# Editing a nanobody against a Curvibacter surface-adhesin protein E-like domain

The target is a surface-adhesin protein E-like domain-containing protein from Curvibacter.

Target sequence: MHLKKICLATVLVAASTGALAEWFKVSEGEADGGYRIYLDPKSVRKTASKAKVWTMTDYTEYQSTPGGVQYKSILAQHEYDCKEGIWRTVLLTAYRQGMLDGRVVHTEKEPSSWAPVIPDTSADVKFKLVCKYL

Starting nanobody: QVQLVETGGGLVQAGGSLRLSCAASGNIDYIQNMGWFRQAPGKQRELVAAISRGGRTTYADSVKGRFTISRDNTKGSVYLQMNSLKPEDTAVYYCAASYEPGTPLIMEYWGRGTQVTVSS

The predicted pose of the binder on its target:
């Protein structure tokens, strides 16, 4: 995976803390009209064998839910267990506009169940980045 | 949260067919990728097939041309039609889902799995 550092002044859900994210691109592609996925390396917080990080998905085209709600970017906090090789999403927030701009259209605060990091996948690339290099 | 329940597994003779179904429930509106992974005893879990909300599909080379994935975005269901089954297709099949777009290799949500056994 090719990682690109993108320095961007962004107002996040955590903007109540006053922190600005540095979005580092970790993947991109053509699906769904185009997308870019970022990780904020400065947001990595490690406690014992676990690590949390903020990520963002930015779409070129509006995405629509079945109920017609439109969004163009998603902020998520991922948690990794670096010893056990499992991960989960602990917070997910959808935004109307790209790059976490516009209004929040949905927030999921309930953490998902732990899921395996499958070797040689993009999840594995993020796991290694967070657990080994950052 | 999202919960996934697989159905349709079972025992089938080589050359036969099975159709797996996965029903998603909970907060499914933001799921972008759904798919099927499988794990045979003593092996790592591997991708079988995945499908994006927009309908783009990905297949493992070993199943291409024999398996077909499809999806109902309104119901949050994903299906795997498995034709020309071989003994090497024997595995537990897991439904998986992710809010992230792109390659179907990042999955947050997993079902408990359904057994597929292909006898020679």
């Amino acid at each position: 995976m090719h990682l690109k550092k993108i320095c961007l002044a962004t107002v996040l859900v955590a903007a109540s803390t006053g922190a600005l994210a540095e979005w580092f691109k970790v993947s991109e592609g053509e699906a769904d009209g185009g997308y870019r996925i970022y990780l904020d390396p400065k947001s990595v917080r490690k406690t014992a064998s676990k690590a949390k990080v903020w990520t963002m998905t930015d779409y070129t085209e509006y995405q629509s839910t079945p109920g017609g709600v439109q969004y163009k970017s998603i902020l998520a906090q991922h948690e990794y267990d670096c010893k056990e090789g499992i991960w989960r999403t602990v917070l997910l927030t959808a935004y109307r506009q790209g790059m976490l701009d516009g209004r929040v259209v949905h927030t999921e605060k309930e953490p998902s169940s732990w899921a395996p990091v499958i070797p040689d996948t993009s999840a594995d690339v993020k796991f290694k980045l967070v657990c080994k290099y950052l | 949260q999202v919960q996934l329940v697989e159905t349709g597994g079972g025992l089938v003779q080589a050359g036969g067919s099975l159709r797996l179904s996965c029903a998603a429930s909970g907060n499914i509106d933001y799921i972008q990728n759904m798919g099927w992974f499988r794990q045979a005893p003593g092996k790592q879990r591997e991708l079988v097939a995945a499908i994006s909300r927009g309908g783009r599909t990905t297949y493992a080379d070993s199943v291409k041309g024999r398996f077909t994935i499809s999806r109902d975005n309104t119901k949050g269901s994903v299906y795997l039609q498995m034709n020309s089954l071989k003994p090497e297709d024997t595995a537990v099949y897991y439904c998986a889902a992710s809010y992230e777009p792109g390659t179907p290799l990042i999955m947050e949500y997993w079902g408990r799995g359904t057994q597929v056994t292909v006898s020679s």

All structures and binding effects here come from computation rather than measurement, so they may be mistaken.

## The CDR1 and CDR3 flanks

The predicted verdict on Q32N in the binder is much improved binding. Gln32, in CDR1 (numbered sequentially along the chain), rests against target Tyr59 and hydrogen-bonds to target Tyr71. Asn32 keeps the amide on a shorter stem and bonds to target Asp32 and Tyr59 instead. The new arrangement may suit this polar patch, though the contacts alone don't account for so large a gain. This mutant becomes the current lead.

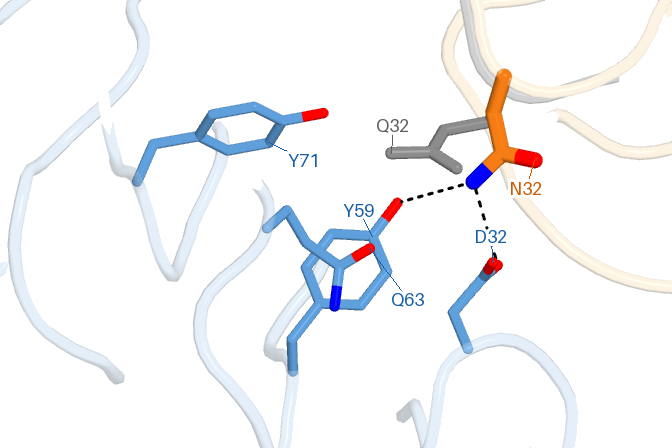
Q32N is shown with the old side chain in gray, the new one in orange, and target Asp32, Tyr59, Gln63 and Tyr71 in blue. In every panel, a dashed line is a polar contact in that particular model; the text counts only contacts that most of the models share.

The modelled effect of I106R on target engagement is a steep drop from the current lead. Ile106, in CDR3, sits against target Trp87 and Ala123, whereas Arg106 only grazes target Tyr35 and Ser122. The binder moves, and its Gln1, Arg45 and Tyr99 lose contacts too. A long, charged side chain probably doesn't fit here, and the edit is dropped.

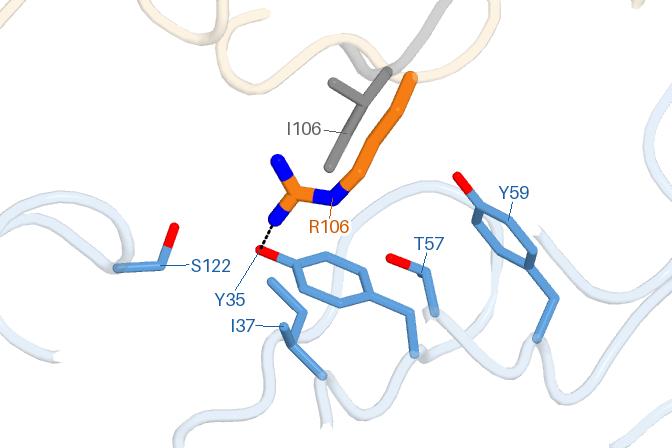
I106R is shown near target Tyr35 and Ser122, with the old binder laid onto the new pose.

## CDR1 and CDR2 around target Tyr71

Y30S is expected to lower affinity sharply. The Tyr30 ring in CDR1 lies against target Thr65, Tyr71, Ala94 and His106. With serine there, no reliable binding arrangement emerges, so there are no new contacts to compare. I'd infer that the broad aromatic surface anchors the loop and that a small hydroxyl can't replace it. Tyr30 stays.

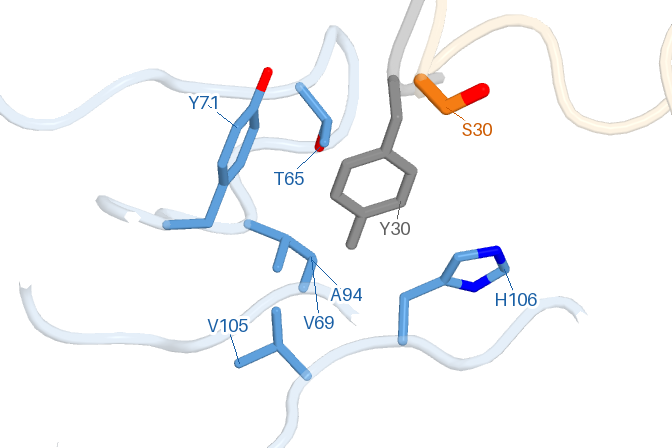
Y30S is laid onto the earlier design's pose, among target Thr65, Tyr71, Ala94 and His106.

The D29F mutant shows greatly reduced binding in the model. Binder Asp29 touches target Thr65 and Pro66, while Phe29 keeps Thr65 and trades Pro66 for Val69 and His106. Next door, binder Tyr30 leaves Thr65 and picks up target Leu92, and binder Gln1 and Trp110 each give up a contact. The added ring seems to compete for the surface Tyr30 already uses, so it isn't kept.

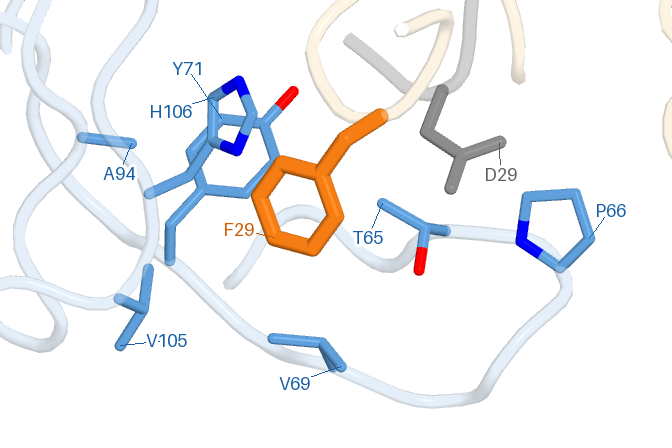
D29F is shown beside target Thr65, Pro66, Val69 and His106.

For R53G, the computed verdict is far worse binding. In the current lead, Arg53 reaches from CDR2 to hydrogen-bond with target Tyr71 and the backbone of target Ser64. Glycine has no side chain to do that, and the mutant finds no dependable pose. Lost bonds and a floppier loop could both contribute. The arginine is retained.

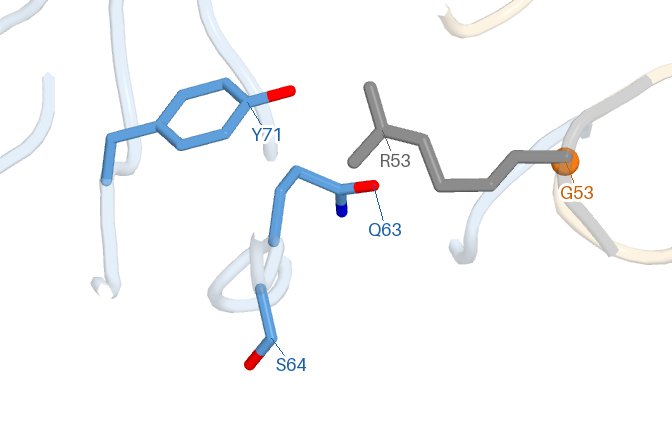
R53G is laid onto the earlier design's pose, next to target Gln63, Ser64 and Tyr71.

## The CDR3 loop

With E100L, predicted engagement falls below that of the current lead. Binder Glu100 leans on target Ile37 and forms a salt bridge with target Lys126. Leu100 only brushes those residues and Thr57, and contact with target Thr121 passes from binder Pro104 to Leu105. Leucine apparently gives up the charge pairing without gaining useful hydrophobic packing, so Glu100 stays.

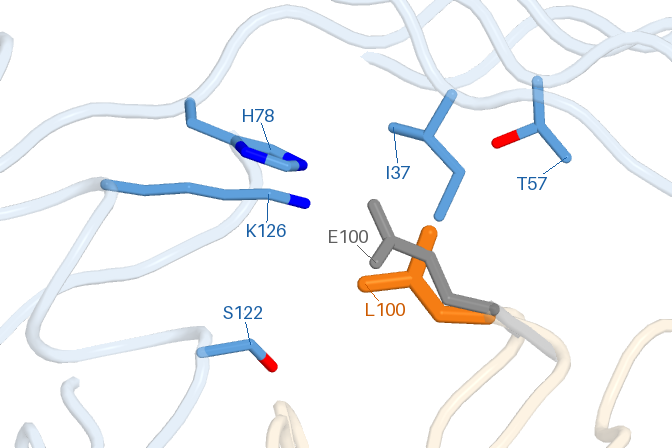
E100L is shown with target Ile37, Thr57 and Lys126.

Y99R is expected to raise affinity. Binder Tyr99 covers target Ile74, Ala76 and Leu92 and hydrogen-bonds to His78, and Arg99 keeps only the Leu92 contact. Elsewhere, the backbones of binder Gly54 and Met107 gain hydrogen bonds to target Asp32 and Trp87 respectively, while binder Pro104 leaves target Thr121. The benefit may come from the loops settling differently, since the arginine's own contacts don't explain it. The current lead is now Q32N/Y99R.

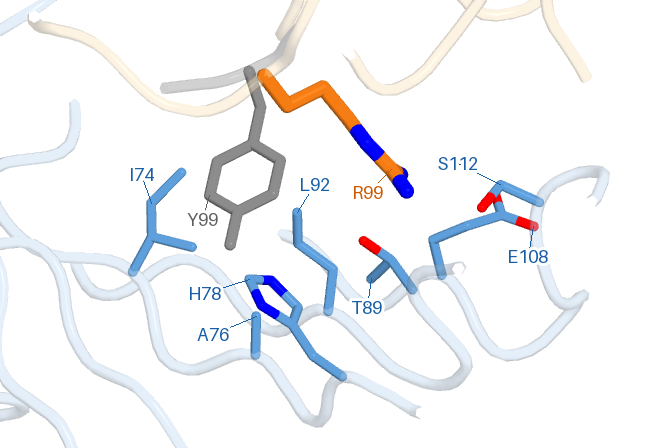
Y99R is shown among target Ile74, Ala76, His78, Leu92 and Glu108.

The I106S mutant shows improved binding in the prediction. By now binder Ile106 touches only target Trp87, and Ser106 instead sits against Ser122 and Ala123 in the target's helix. Binder Pro104 gains target Asp120 and Thr121, and binder Arg99 forms a salt bridge with target Glu108, though the backbone bonds from Gly54 and Met107 disappear. A smaller side chain plausibly lets CDR3 settle closer to the helix. The current lead becomes Q32N/Y99R/I106S.

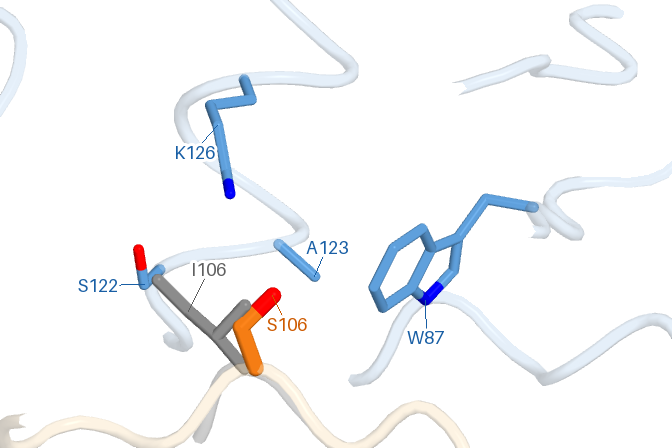
I106S is shown with target Trp87, Ser122, Ala123 and Lys126.

## CDR1 and the helix-facing side of CDR3

The modelled verdict on Y30R is much worse binding. Binder Arg30 abandons the tyrosine's site among target Thr65, Tyr71, Ala94 and His106 for a salt bridge with target Glu108. The binder shifts, gaining hydrogen bonds through Gln1 but losing the contacts of Asp29 and the bond from Asn32. A new salt bridge seems a poor trade for a ring that holds CDR1 in place, and the edit is discarded.

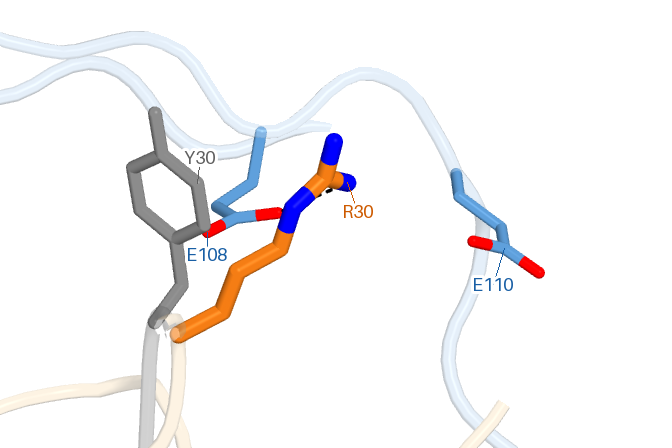
Y30R is shown near target Glu108 and Glu110, with the old binder laid onto the new pose.

After D29N, computed engagement is comparable to that of the current lead. Binder Asn29 touches target Thr65 and Pro66 just as the aspartate does. The two side chains are nearly the same shape, so this result, together with D29F, suggests that compactness matters more here than negative charge. With nothing gained, Asp29 remains.

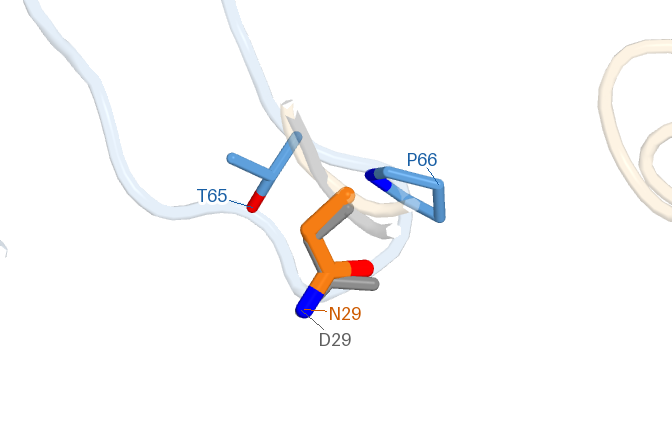
D29N is shown against target Thr65 and Pro66.

S106W is expected to lower affinity. Binder Trp106 swaps the serine's contacts with target Ser122 and Ala123 for a wide spread over Trp87, Val117, Asp124, Lys126 and Phe127, with a hydrogen bond to Asp124. Binder Gly54 regains its bond to target Asp32, but binder Pro104 comes away from target Asp120 and Thr121. The bulky ring probably displaces the neighboring loop, costing more than its extra contacts return. Ser106 is kept.

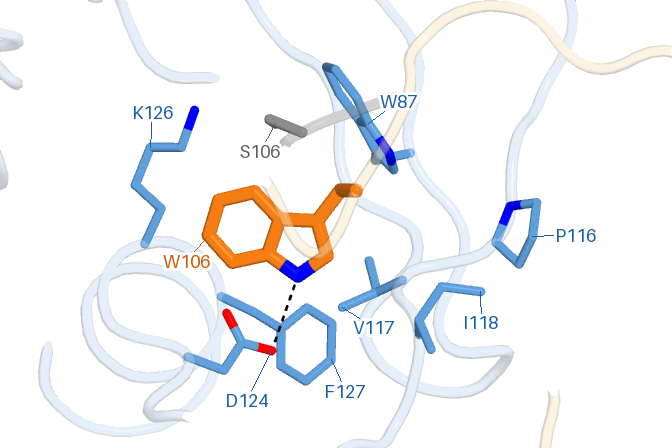
S106W is shown among target Trp87, Val117, Asp124, Lys126 and Phe127.

The N32R mutant shows essentially unchanged predicted binding. Binder Asn32 hydrogen-bonds to target Asp32. Arg32 turns that into a salt bridge, lies against target Tyr59, and bonds to target Gln63 and Tyr71. Binder Arg53 loses its own bond to Tyr71, however, so the gains may be partly a handover between the arginines. The current lead keeps Asn32.

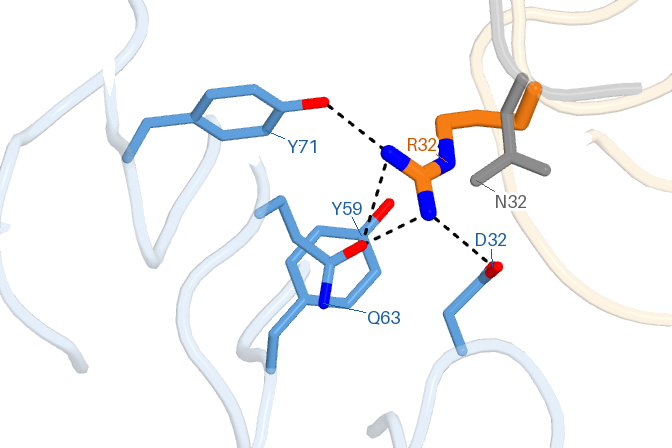
N32R is shown with target Asp32, Tyr59, Gln63 and Tyr71.

For S106A, the verdict is that modelled binding holds steady. Where binder Ser106 touches target Ser122 and Ala123, Ala106 touches Trp87 and Ala123 and bonds to Ser122 through its backbone. The hydroxyl looks dispensable. Small size best explains why serine and alanine fare better here than isoleucine, arginine or tryptophan. The serine stays, since alanine offers no advantage.

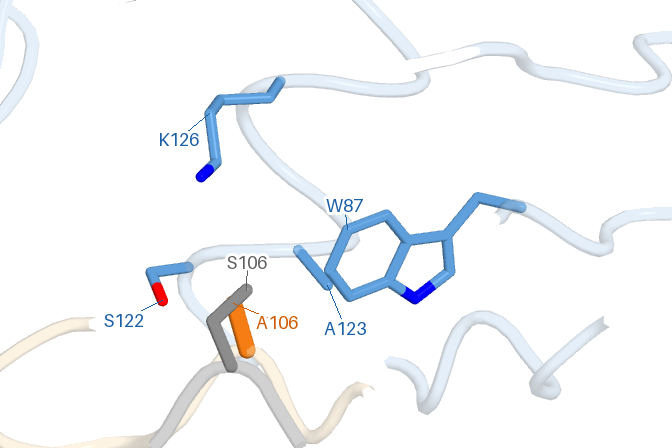
S106A is shown with target Trp87, Ser122 and Ala123.

With T103F, predicted engagement stays level with the current lead. Binder Thr103 in CDR3 only skims target Tyr35, and the much larger phenylalanine does no more. Binder Pro104 loses its contact with target Asp120, at no evident cost. This position appears to face mostly away from the binding surface, leaving a ring little to work with, and the edit isn't adopted.

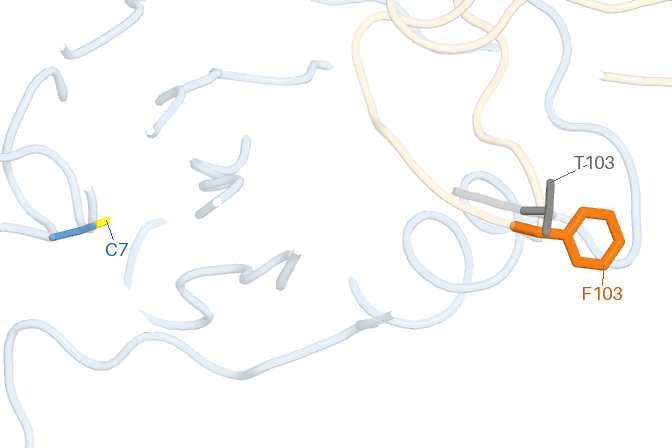
T103F is shown with target Cys7.

Y30S, now made on the Q32N/Y99R/I106S background, is expected to lower affinity severely. Binder Ser30 leaves the tyrosine's site and just brushes target Pro66 and Glu108. In the shifted pose, binder Arg56 gains a salt bridge with target Glu61, but binder Asp29, Asn32 and Arg53 lose their holds on target Thr65, Asp32 and Tyr71 respectively. The CDR3 edits apparently can't make up for the missing ring, so Tyr30 stays.

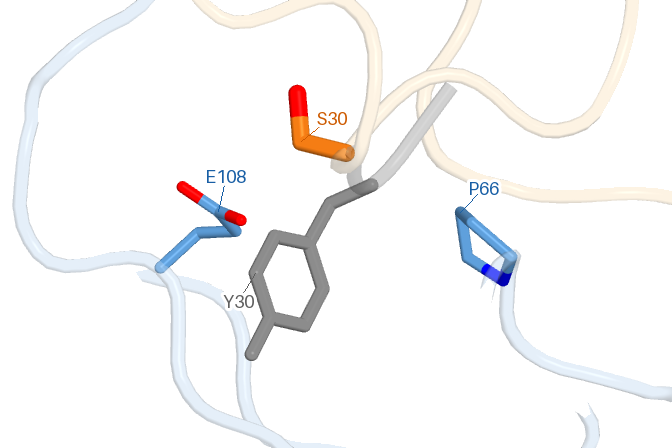
Y30S is shown near target Pro66 and Glu108, with the old binder laid onto the new pose.

The N32T mutant shows about the same binding in the model. Binder Thr32 loses the asparagine's hydrogen bond to target Asp32 and only lightly touches that residue and Tyr59. Meanwhile, binder Glu108 gains a hydrogen bond to target Ser112. The bond to Asp32 therefore looks optional, and because the long arginine also works, shortness can't explain the advantage over glutamine either. Asn32 is retained.

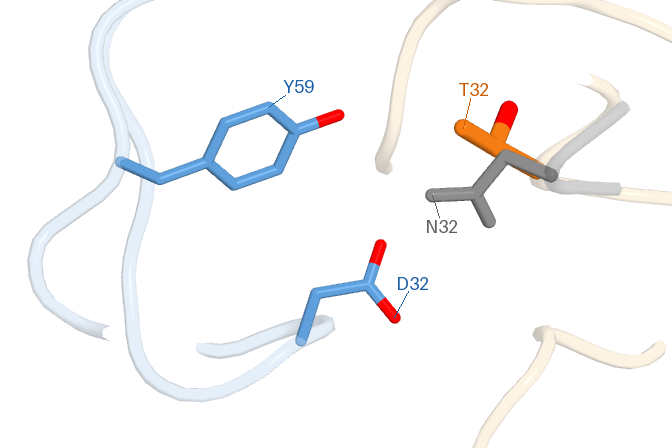
N32T is shown beside target Asp32 and Tyr59.

## What this target wants from a binder

The best design overall is Q32N/Y99R/I106S, which has a confidently modelled interface and is predicted to bind far better than the starting nanobody.

Final sequence: QVQLVETGGGLVQAGGSLRLSCAASGNIDYINNMGWFRQAPGKQRELVAAISRGGRTTYADSVKGRFTISRDNTKGSVYLQMNSLKPEDTAVYYCAASREPGTPLSMEYWGRGTQVTVSS

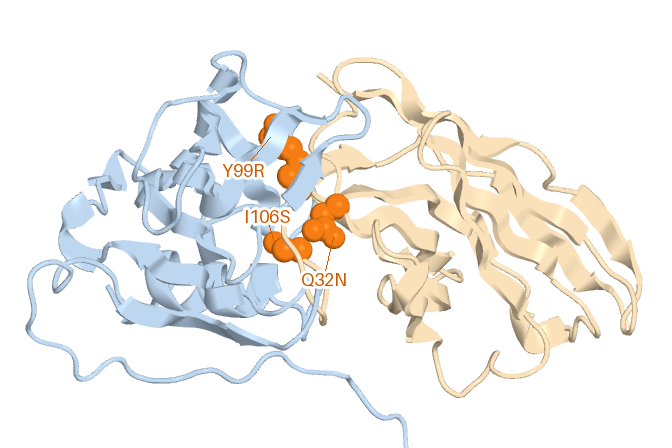
The final complex is shown with the target in pale blue, the binder in pale orange, and the side chains changed by Q32N/Y99R/I106S as orange spheres.

In CDR1, the predictions favor keeping the Tyr30 ring against target Thr65, Tyr71, Ala94 and His106, with a compact aspartate or asparagine beside it at binder position 29. At binder position 32, asparagine, arginine and threonine do about equally well and glutamine does much worse, for reasons the contacts leave open. In CDR2, they favor keeping Arg53, which bonds to target Tyr71.

In CDR3, they favor Arg99 near target Leu92 and Glu108, the acidic Glu100 opposite target Lys126, and a small serine or alanine at position 106 against the target's helix. Binder position 103 accepts either threonine or phenylalanine. Binder Pro101, Pro104, Glu108, Tyr109 and framework Trp110 also sit in the interface, but no mutant tests them directly.

The changes to avoid, going by these predictions, are stripping the side chains from binder positions 30 or 53, trading the Tyr30 ring for a charge, replacing Glu100 with leucine, and adding bulk at positions 29 or 106. Extra contacts at one residue are not favored when they appear to unseat its neighbors.